The target is a DUF3574 domain-containing protein from Bacillota, or possibly one domain of it. Its binding site is a mostly helical surface that mixes aromatic and aliphatic side chains with polar and charged ones.

Target sequence: MAYTGWLRERKRGKRSMYETKIYVGLNDSETMTQHFSTEKYVSILKNVCYSYHVAFSFSVVQGGYFHEDGQYTQENTLVLILIDTDKDIVNEIAKDLCVFFHQESVLITEDEIRAYYVNERL

Starting nanobody (VHH): EVQLVESGGGLVQPGGSLRLSCAASGFTISNYYMSWVRQAPGKGLEWIGHITLKGYTNYNPSLKSLVTISRDNSKNTLYLQMNSLRAEDTATYYCARVDIYSDEDPDESFDYWGQGTTVTVSS

In silico complex, binder last:
Amino acid sequence: MAYTGWLRERKRGKRSMYETKIYVGLNDSETMTQHFSTEKYVSILKNVCYSYHVAFSFSVVQGGYFHEDGQYTQENTLVLILIDTDKDIVNEIAKDLCVFFHQESVLITEDEIRAYYVNERL
Amino acid sequence: EVQLVESGGGLVQPGGSLRLSCAASGFTISNYYMSWVRQAPGKGLEWIGHITLKGYTNYNPSLKSLVTISRDNSKNTLYLQMNSLRAEDTATYYCARVDIYSDEDPDESFDYWGQGTTVTVSS
Repeated sequence: MAYTGWLRERKRGKRSMYETKIYVGLNDSETMTQHFSTEKYVSILKNVCYSYHVAFSFSVVQGGYFHEDGQYTQENTLVLILIDTDKDIVNEIAKDLCVFFHQESVLITEDEIRAYYVNERL
Repeated sequence: EVQLVESGGGLVQPGGSLRLSCAASGFTISNYYMSWVRQAPGKGLEWIGHITLKGYTNYNPSLKSLVTISRDNSKNTLYLQMNSLRAEDTATYYCARVDIYSDEDPDESFDYWGQGTTVTVSS
């Protein structure tokens, strides 16, 4: 069975396809506060993705975590969603986001997926 | 103070090759996306390509086969290698620092520019 290049499904020798999510907190790692508006961080995220020429989607979520001293912090977080994107490109994007968002790290999750497009002509 | 200084321009024959340099000072080049842009006489600006923090490059499709962007972090210097030059590649070539915080297309948003270096492709 043949597919378009980036949605290739692997049946008996087919290549695995992944959905990757990158979670980027908006609180500065040194000040523990958000320095720009969420909308500005969305613009930065888009500019990074455009610069890597990758298809993407994103969502804005709220996260929460406890500090070592027991204090609780809420933080706006962007979730960047990349489908079937080269792992080296994903890693480069993640590293760039650490720099631009002033984060010590970002969380990457990977899920193996099956995906295909539907159009009215077929 | 942020400065970008291009060099390496000059006269070259059609089919020739040339490497341009862009020396950066006042900032660490590997912490910014950097671009090359050119302007032919009497024409508007044309984006050539850019390089990201860890070295990923993306190019104007019309120029992709002719150019290569690289950098040397130890010299804080950006390079543009051009091959198979044609008369229409005659232009002033600029390096520019991408303003990733702009609301506009990063291929068109720059906060610092060099003075440019002129390349003339002629017999």

Every structure and binding outcome here is a computational prediction, not a measurement. Numbering runs sequentially along each chain and follows no antibody scheme.

At the start, the binder's CDR1 loop places Tyr33 between target Ser51, Asp96 and Phe100. CDR2 lies over target Tyr52, Ile89 and Val99, while CDR3 follows the target helix from Lys40 to Tyr50. Each variant carries one or more swaps in the binder and is compared with the parent, the best design so far.

The first variant changes histidine 50 to glutamine and threonine 52 to lysine, both in CDR2, and ranks better. Thr52 hydrogen-bonded to target Tyr52; the longer Lys52 still lies against that ring but reaches target Ser51 and bonds to its backbone. Gln50 gives up the bond that His50 made to the same residue. Lysine may be taking over that role, though the two swaps cannot be credited separately. This variant becomes the parent.

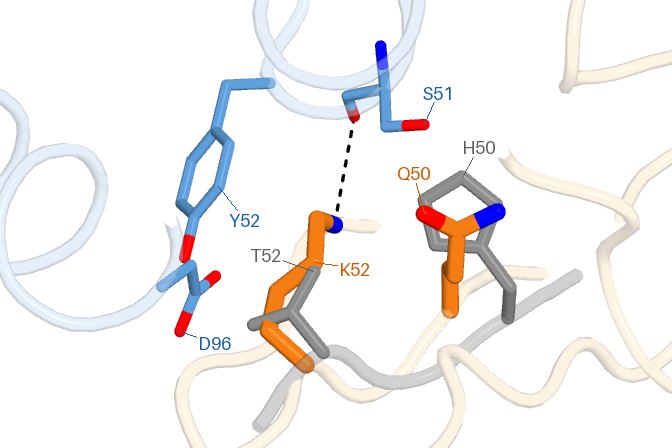
Threonine 52 to lysine and histidine 50 to glutamine near target Ser51, Tyr52 and Asp96, with old side chains gray, new ones orange and target residues blue. Only one of the repeated predictions is pictured each time, with dashes for its possible hydrogen bonds; the text counts only contacts that most of the models share.

Swapping lysine 52 to threonine, lysine 54 to glycine and glutamate 108 to phenylalanine leaves the ranking about level. Thr52 recovers its hydrogen bond to target Tyr52, and Gly54 has no side chain to rest on target Lys95. Position 108, in CDR3, makes no lasting contact in either form. The parent stays.

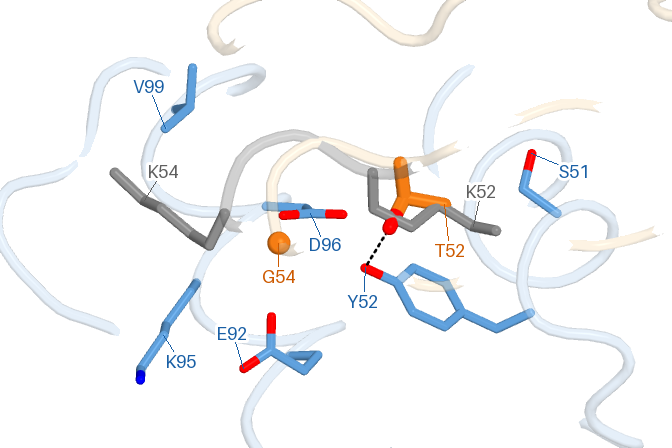
Lysine 52 to threonine and lysine 54 to glycine, with target Ser51, Tyr52, Glu92 and Lys95.

Together, isoleucine 29 to phenylalanine, glutamine 50 to histidine and lysine 54 to glycine are predicted to boost binding. His50 settles back against target Ser51, Gly54 drops the contact with target Lys95, and binder Asn31 now meets target Val99. Phe29 has no stable contact, so any effect is probably indirect, perhaps through the shape of CDR1. Removing a lysine beside another could ease repulsion, but the previous variant did that with no net gain. All three swaps carry forward.

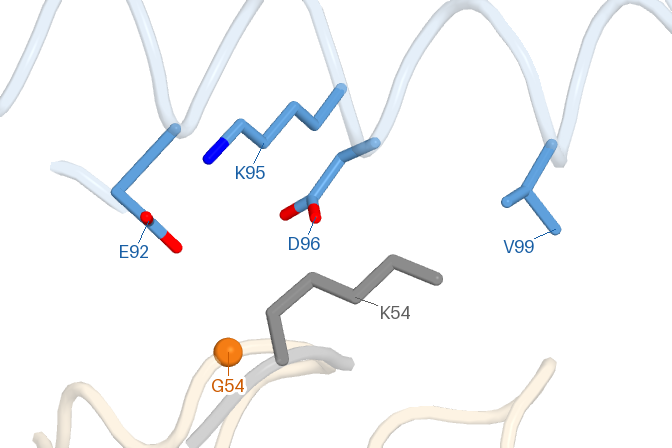
Lysine 54 to glycine beside target Glu92, Lys95, Asp96 and Val99.

Tyrosine 33 to leucine, on its own, ranks far worse. The tyrosine lay against target Ser51, Asp96 and Phe100 and hydrogen-bonded to Asp96, whereas leucine only grazes Phe100. A new salt bridge from binder Lys52 to target Asp96 does not make up the loss. This single swap suggests that the site suits a long, flat ring with a polar tip, and leucine offers neither feature. It is dropped.

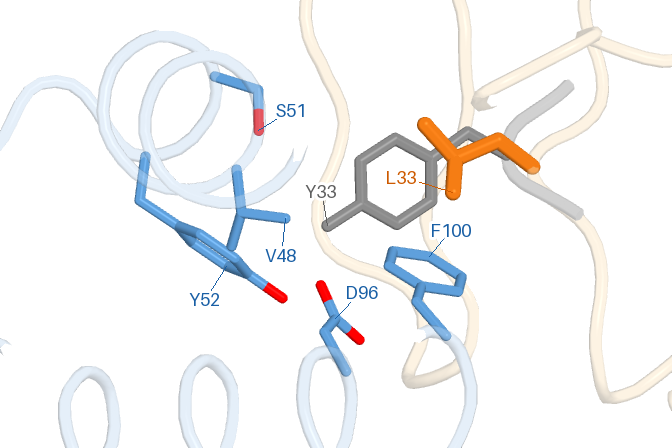
Tyrosine 33 to leucine among target Ser51, Asp96 and Phe100.

A variant with tyrosine 33 to arginine, asparagine 58 to glutamate and aspartate 103 to leucine is expected to reduce affinity. Arg33 engages the same target partners as tyrosine, with a hydrogen bond to Ser51, a salt bridge to Asp96 and contact with Phe100. Glu58 gains a bond to target His53. In CDR3, however, Leu103 forfeits a salt bridge to target Lys40 and a hydrogen bond to target Ser43, and binder Ile100 lets go of target Asn47. The cost could lie in either region, and the parent is kept.

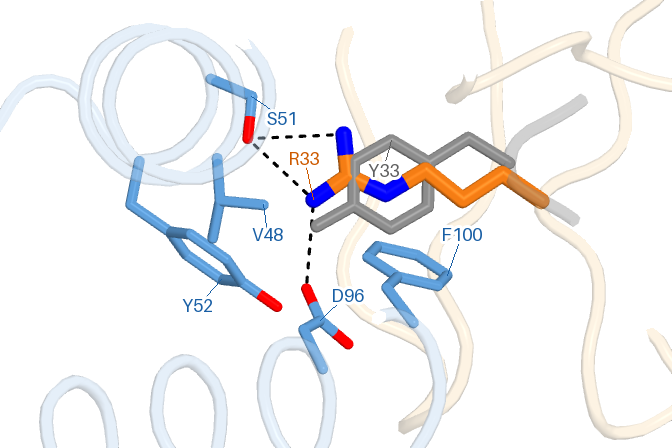
Tyrosine 33 to arginine, with target Ser51, Asp96 and Phe100.

Changing tyrosine 33 to valine, leucine 53 to tyrosine and tyrosine 101 to isoleucine ranks far worse. The binder cannot be placed reliably, so there are no new contacts to interpret. In the parent, Leu53 covers target Asp96, Val99 and Phe100, and Tyr101 touches target Phe36 and Ile44. Reshaping both while removing the Tyr33 ring plausibly disturbs too much packing. None of the swaps is retained.

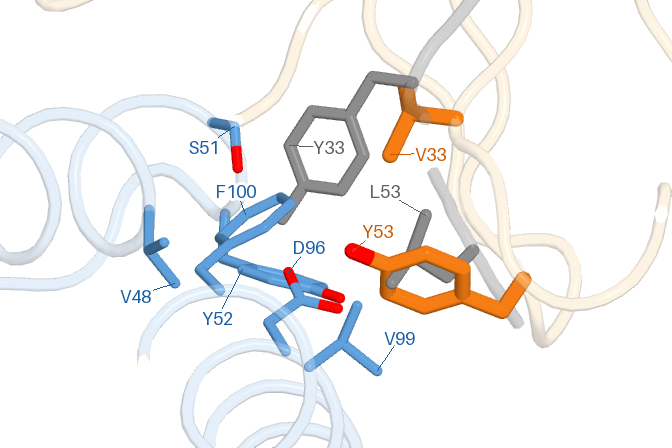
Leucine 53 to tyrosine and tyrosine 33 to valine near target Asp96, Val99 and Phe100.

Asparagine 31 to valine, tyrosine 33 to valine and proline 106 to isoleucine are predicted to diminish binding sharply. Val31 and Ile106 preserve the contacts with target Val99 and Tyr50, respectively, but little Val33 hardly reaches target Phe100. The binder shifts, and CDR2 loses contacts with target Ser51 and Asp96. Given the leucine result, position 33 is the likeliest cause. The parent stands.

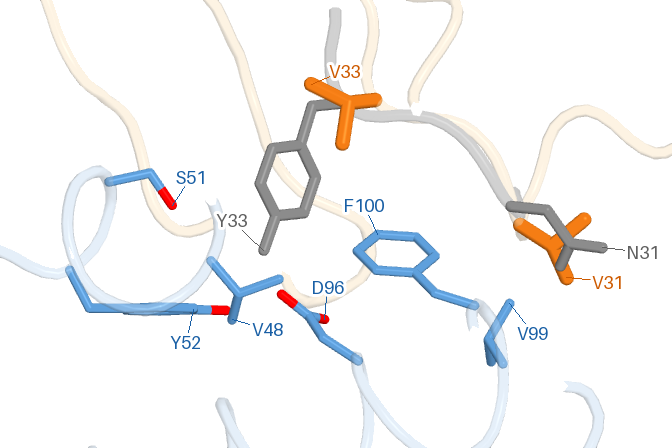
Tyrosine 33 to valine and asparagine 31 to valine, with target Ser51, Asp96, Val99 and Phe100.

With histidine 50 to threonine and isoleucine 100 to threonine, predicted binding is essentially unchanged. Thr50 only brushes target Ser51. Thr100 loses packing against target Asn47 and Val48 but keeps target Phe100 and the hydrogen bond to Asn47, which uses the binder's backbone. New contacts, including binder Trp47 against target His53, may offset the losses. The swaps are not adopted.

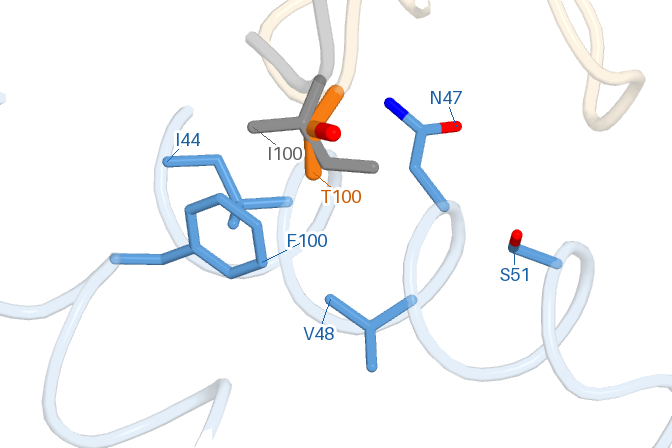
Isoleucine 100 to threonine beside target Asn47, Val48 and Phe100.

The combination of tyrosine 33 to phenylalanine, glycine 54 to leucine and tyrosine 56 to lysine ranks far worse. Phe33 still meets target Phe100 but has no hydroxyl to offer target Asp96. Lys56 keeps target Glu92 while losing target Tyr52 and Ile89, Leu54 finds no steady partner, and the binder moves on the site. A ring alone may be insufficient at 33, although losing the ring at 56 could matter as much. The parent remains.

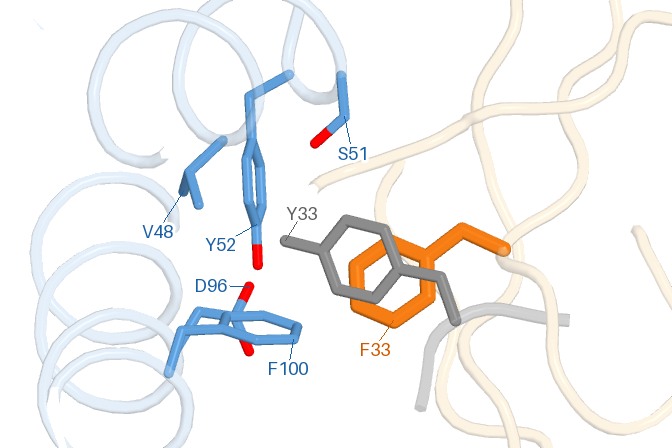
Tyrosine 33 to phenylalanine among target Ser51, Asp96 and Phe100.

Asparagine 31 to leucine, isoleucine 100 to tyrosine and tyrosine 101 to leucine make little difference to the ranking. Leu31 still touches target Val99. Tyr100 keeps target Phe100 and trades target Asn47 and Val48 for Ile44, which position 101 gives up. Leu101 retains target Phe36 and its own backbone bond to target Lys40. This part of CDR3 seems able to redistribute its hydrophobic contacts, but the parent is not replaced.

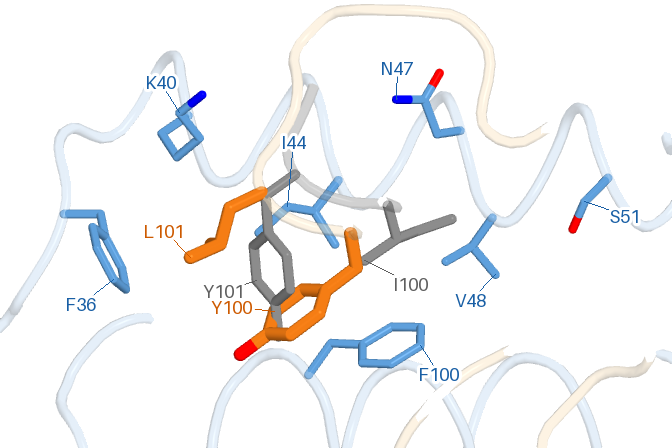
Isoleucine 100 to tyrosine and tyrosine 101 to leucine, with target Phe36, Lys40, Ile44 and Phe100.

Serine 102 to arginine is expected to enhance affinity. Serine bonded to target Ser43 and Asn47 through its backbone alone. Arginine keeps the backbone bond to Asn47, and its long side chain also lies against that residue and hydrogen-bonds to it. Nearby, binder Glu104 gains contact with target Ser43 and a salt bridge to target Lys46. These gains apparently outweigh the lost bonds to Ser43 and the lost contact between binder Tyr56 and target Tyr52. This is the new parent.

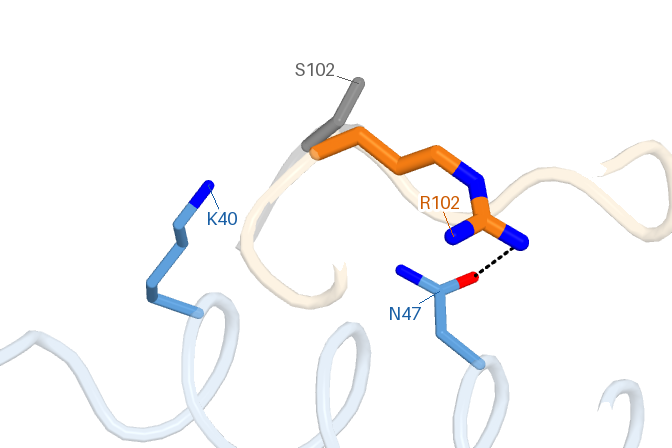
Serine 102 to arginine near target Lys40 and Asn47.

Swapping leucine 53 to methionine and glutamate 104 to aspartate ranks worse. Met53 touches the same target residues as leucine. Asp104 keeps the salt bridge to target Lys46 but, being one carbon shorter, loses both packing and a hydrogen bond with target Tyr50. Reduced reach is a reasonable explanation, though methionine's flexibility may also cost something. Both swaps are discarded.

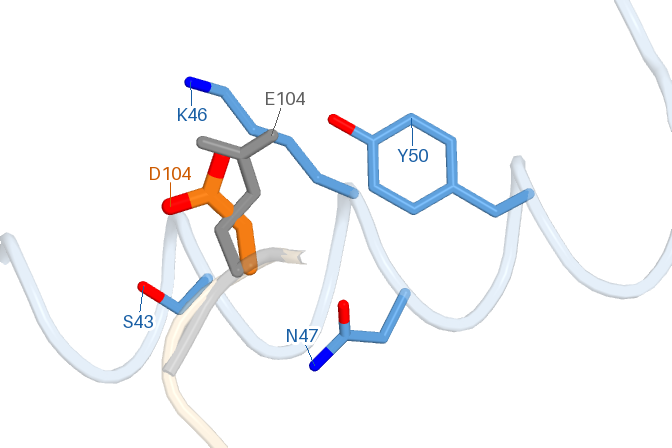
Glutamate 104 to aspartate beside target Ser43, Lys46, Asn47 and Tyr50.

Lysine 52 to threonine, now alone, ranks about the same as the parent. Threonine exchanges the bond to the target's Ser51 backbone for one to its Tyr52, while binder Asn58 picks up the Ser51 backbone. The two arrangements appear interchangeable here, which cautions against crediting lysine alone for the first variant's gain. The parent keeps Lys52.

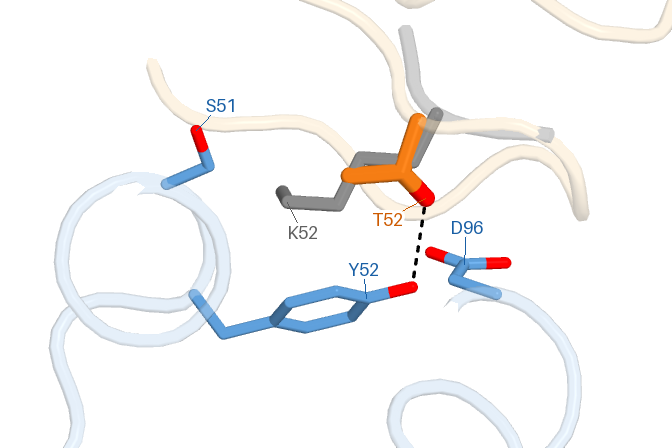
Lysine 52 to threonine, with target Ser51, Tyr52 and Asp96.

Glycine 54 to histidine, arginine 102 to aspartate and aspartate 105 to asparagine are predicted to diminish binding. His54 gains contact with target Lys95. Asp102, however, holds target Asn47 only through the binder's backbone, and Asn105 loses its own backbone bond to that residue. Binder Tyr33 and His50 also lose interactions with target Ser51. A looser hold on Asn47 would fit the earlier benefit of arginine, but the swaps are not separated, and none is kept.

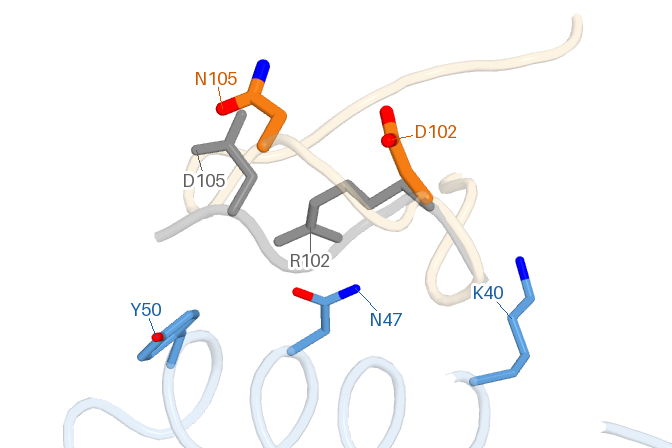
Arginine 102 to aspartate and aspartate 105 to asparagine near target Lys40, Asn47 and Tyr50.

A variant carrying tyrosine 33 to lysine, asparagine 58 to serine and aspartate 103 to tyrosine ranks far worse. Its position on the target is too uncertain for contacts to explain the result. Binder Asn58 and Asp103 only skim the target in the parent, so suspicion falls mainly on the loss of Tyr33. The variant is set aside.

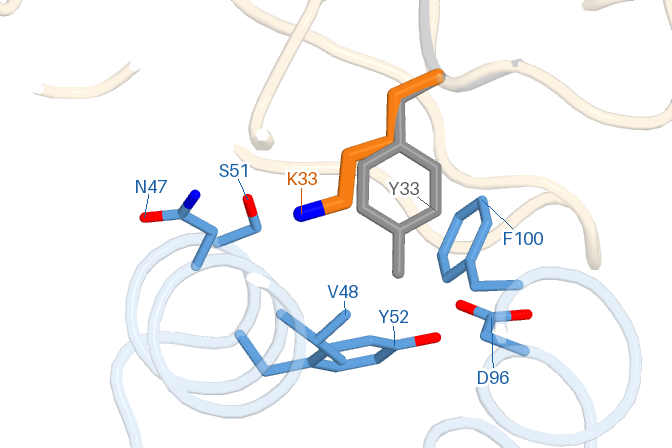
Tyrosine 33 to lysine, laid onto the parent's pose, with target Ser51, Asp96 and Phe100.

The best design overall is the variant that introduced Arg102. It differs from the start by isoleucine 29 to phenylalanine, threonine 52 to lysine, lysine 54 to glycine and serine 102 to arginine. It ranks far better than the start, and its interface is predicted with confidence.

Final sequence: EVQLVESGGGLVQPGGSLRLSCAASGFTFSNYYMSWVRQAPGKGLEWIGHIKLGGYTNYNPSLKSLVTISRDNSKNTLYLQMNSLRAEDTATYYCARVDIYRDEDPDESFDYWGQGTTVTVSS

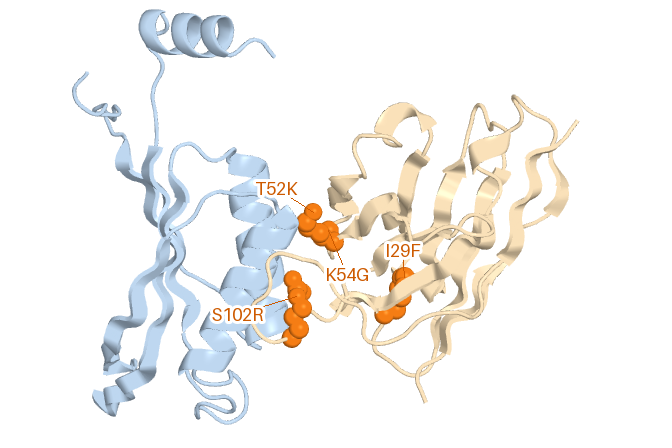
The whole final complex, with the target pale blue, the binder pale orange and side chains that differ from the start as orange spheres.

Above all, the predictions favor tyrosine at binder position 33, where it can both lie against target Phe100 and hydrogen-bond to target Asp96. Every variant that replaces it ranks worse, although only leucine is tested alone. Around it, the favored design keeps aliphatic Leu53 and aromatic Tyr56 against the same target helix. In CDR3, the predictions favor long polar side chains: arginine at 102 for target Asn47 and, less certainly, glutamate at 104 to span target Lys46 and Tyr50.

There is more freedom elsewhere in the binder. Position 52 accepts lysine or threonine, 54 needs no side chain, and 31, 50, 100 and 101 tolerate change in some combinations. The swaps to avoid are those that remove the ring or hydroxyl at 33 and, on evidence from combined swaps, those that put a short aspartate at 102 or 104.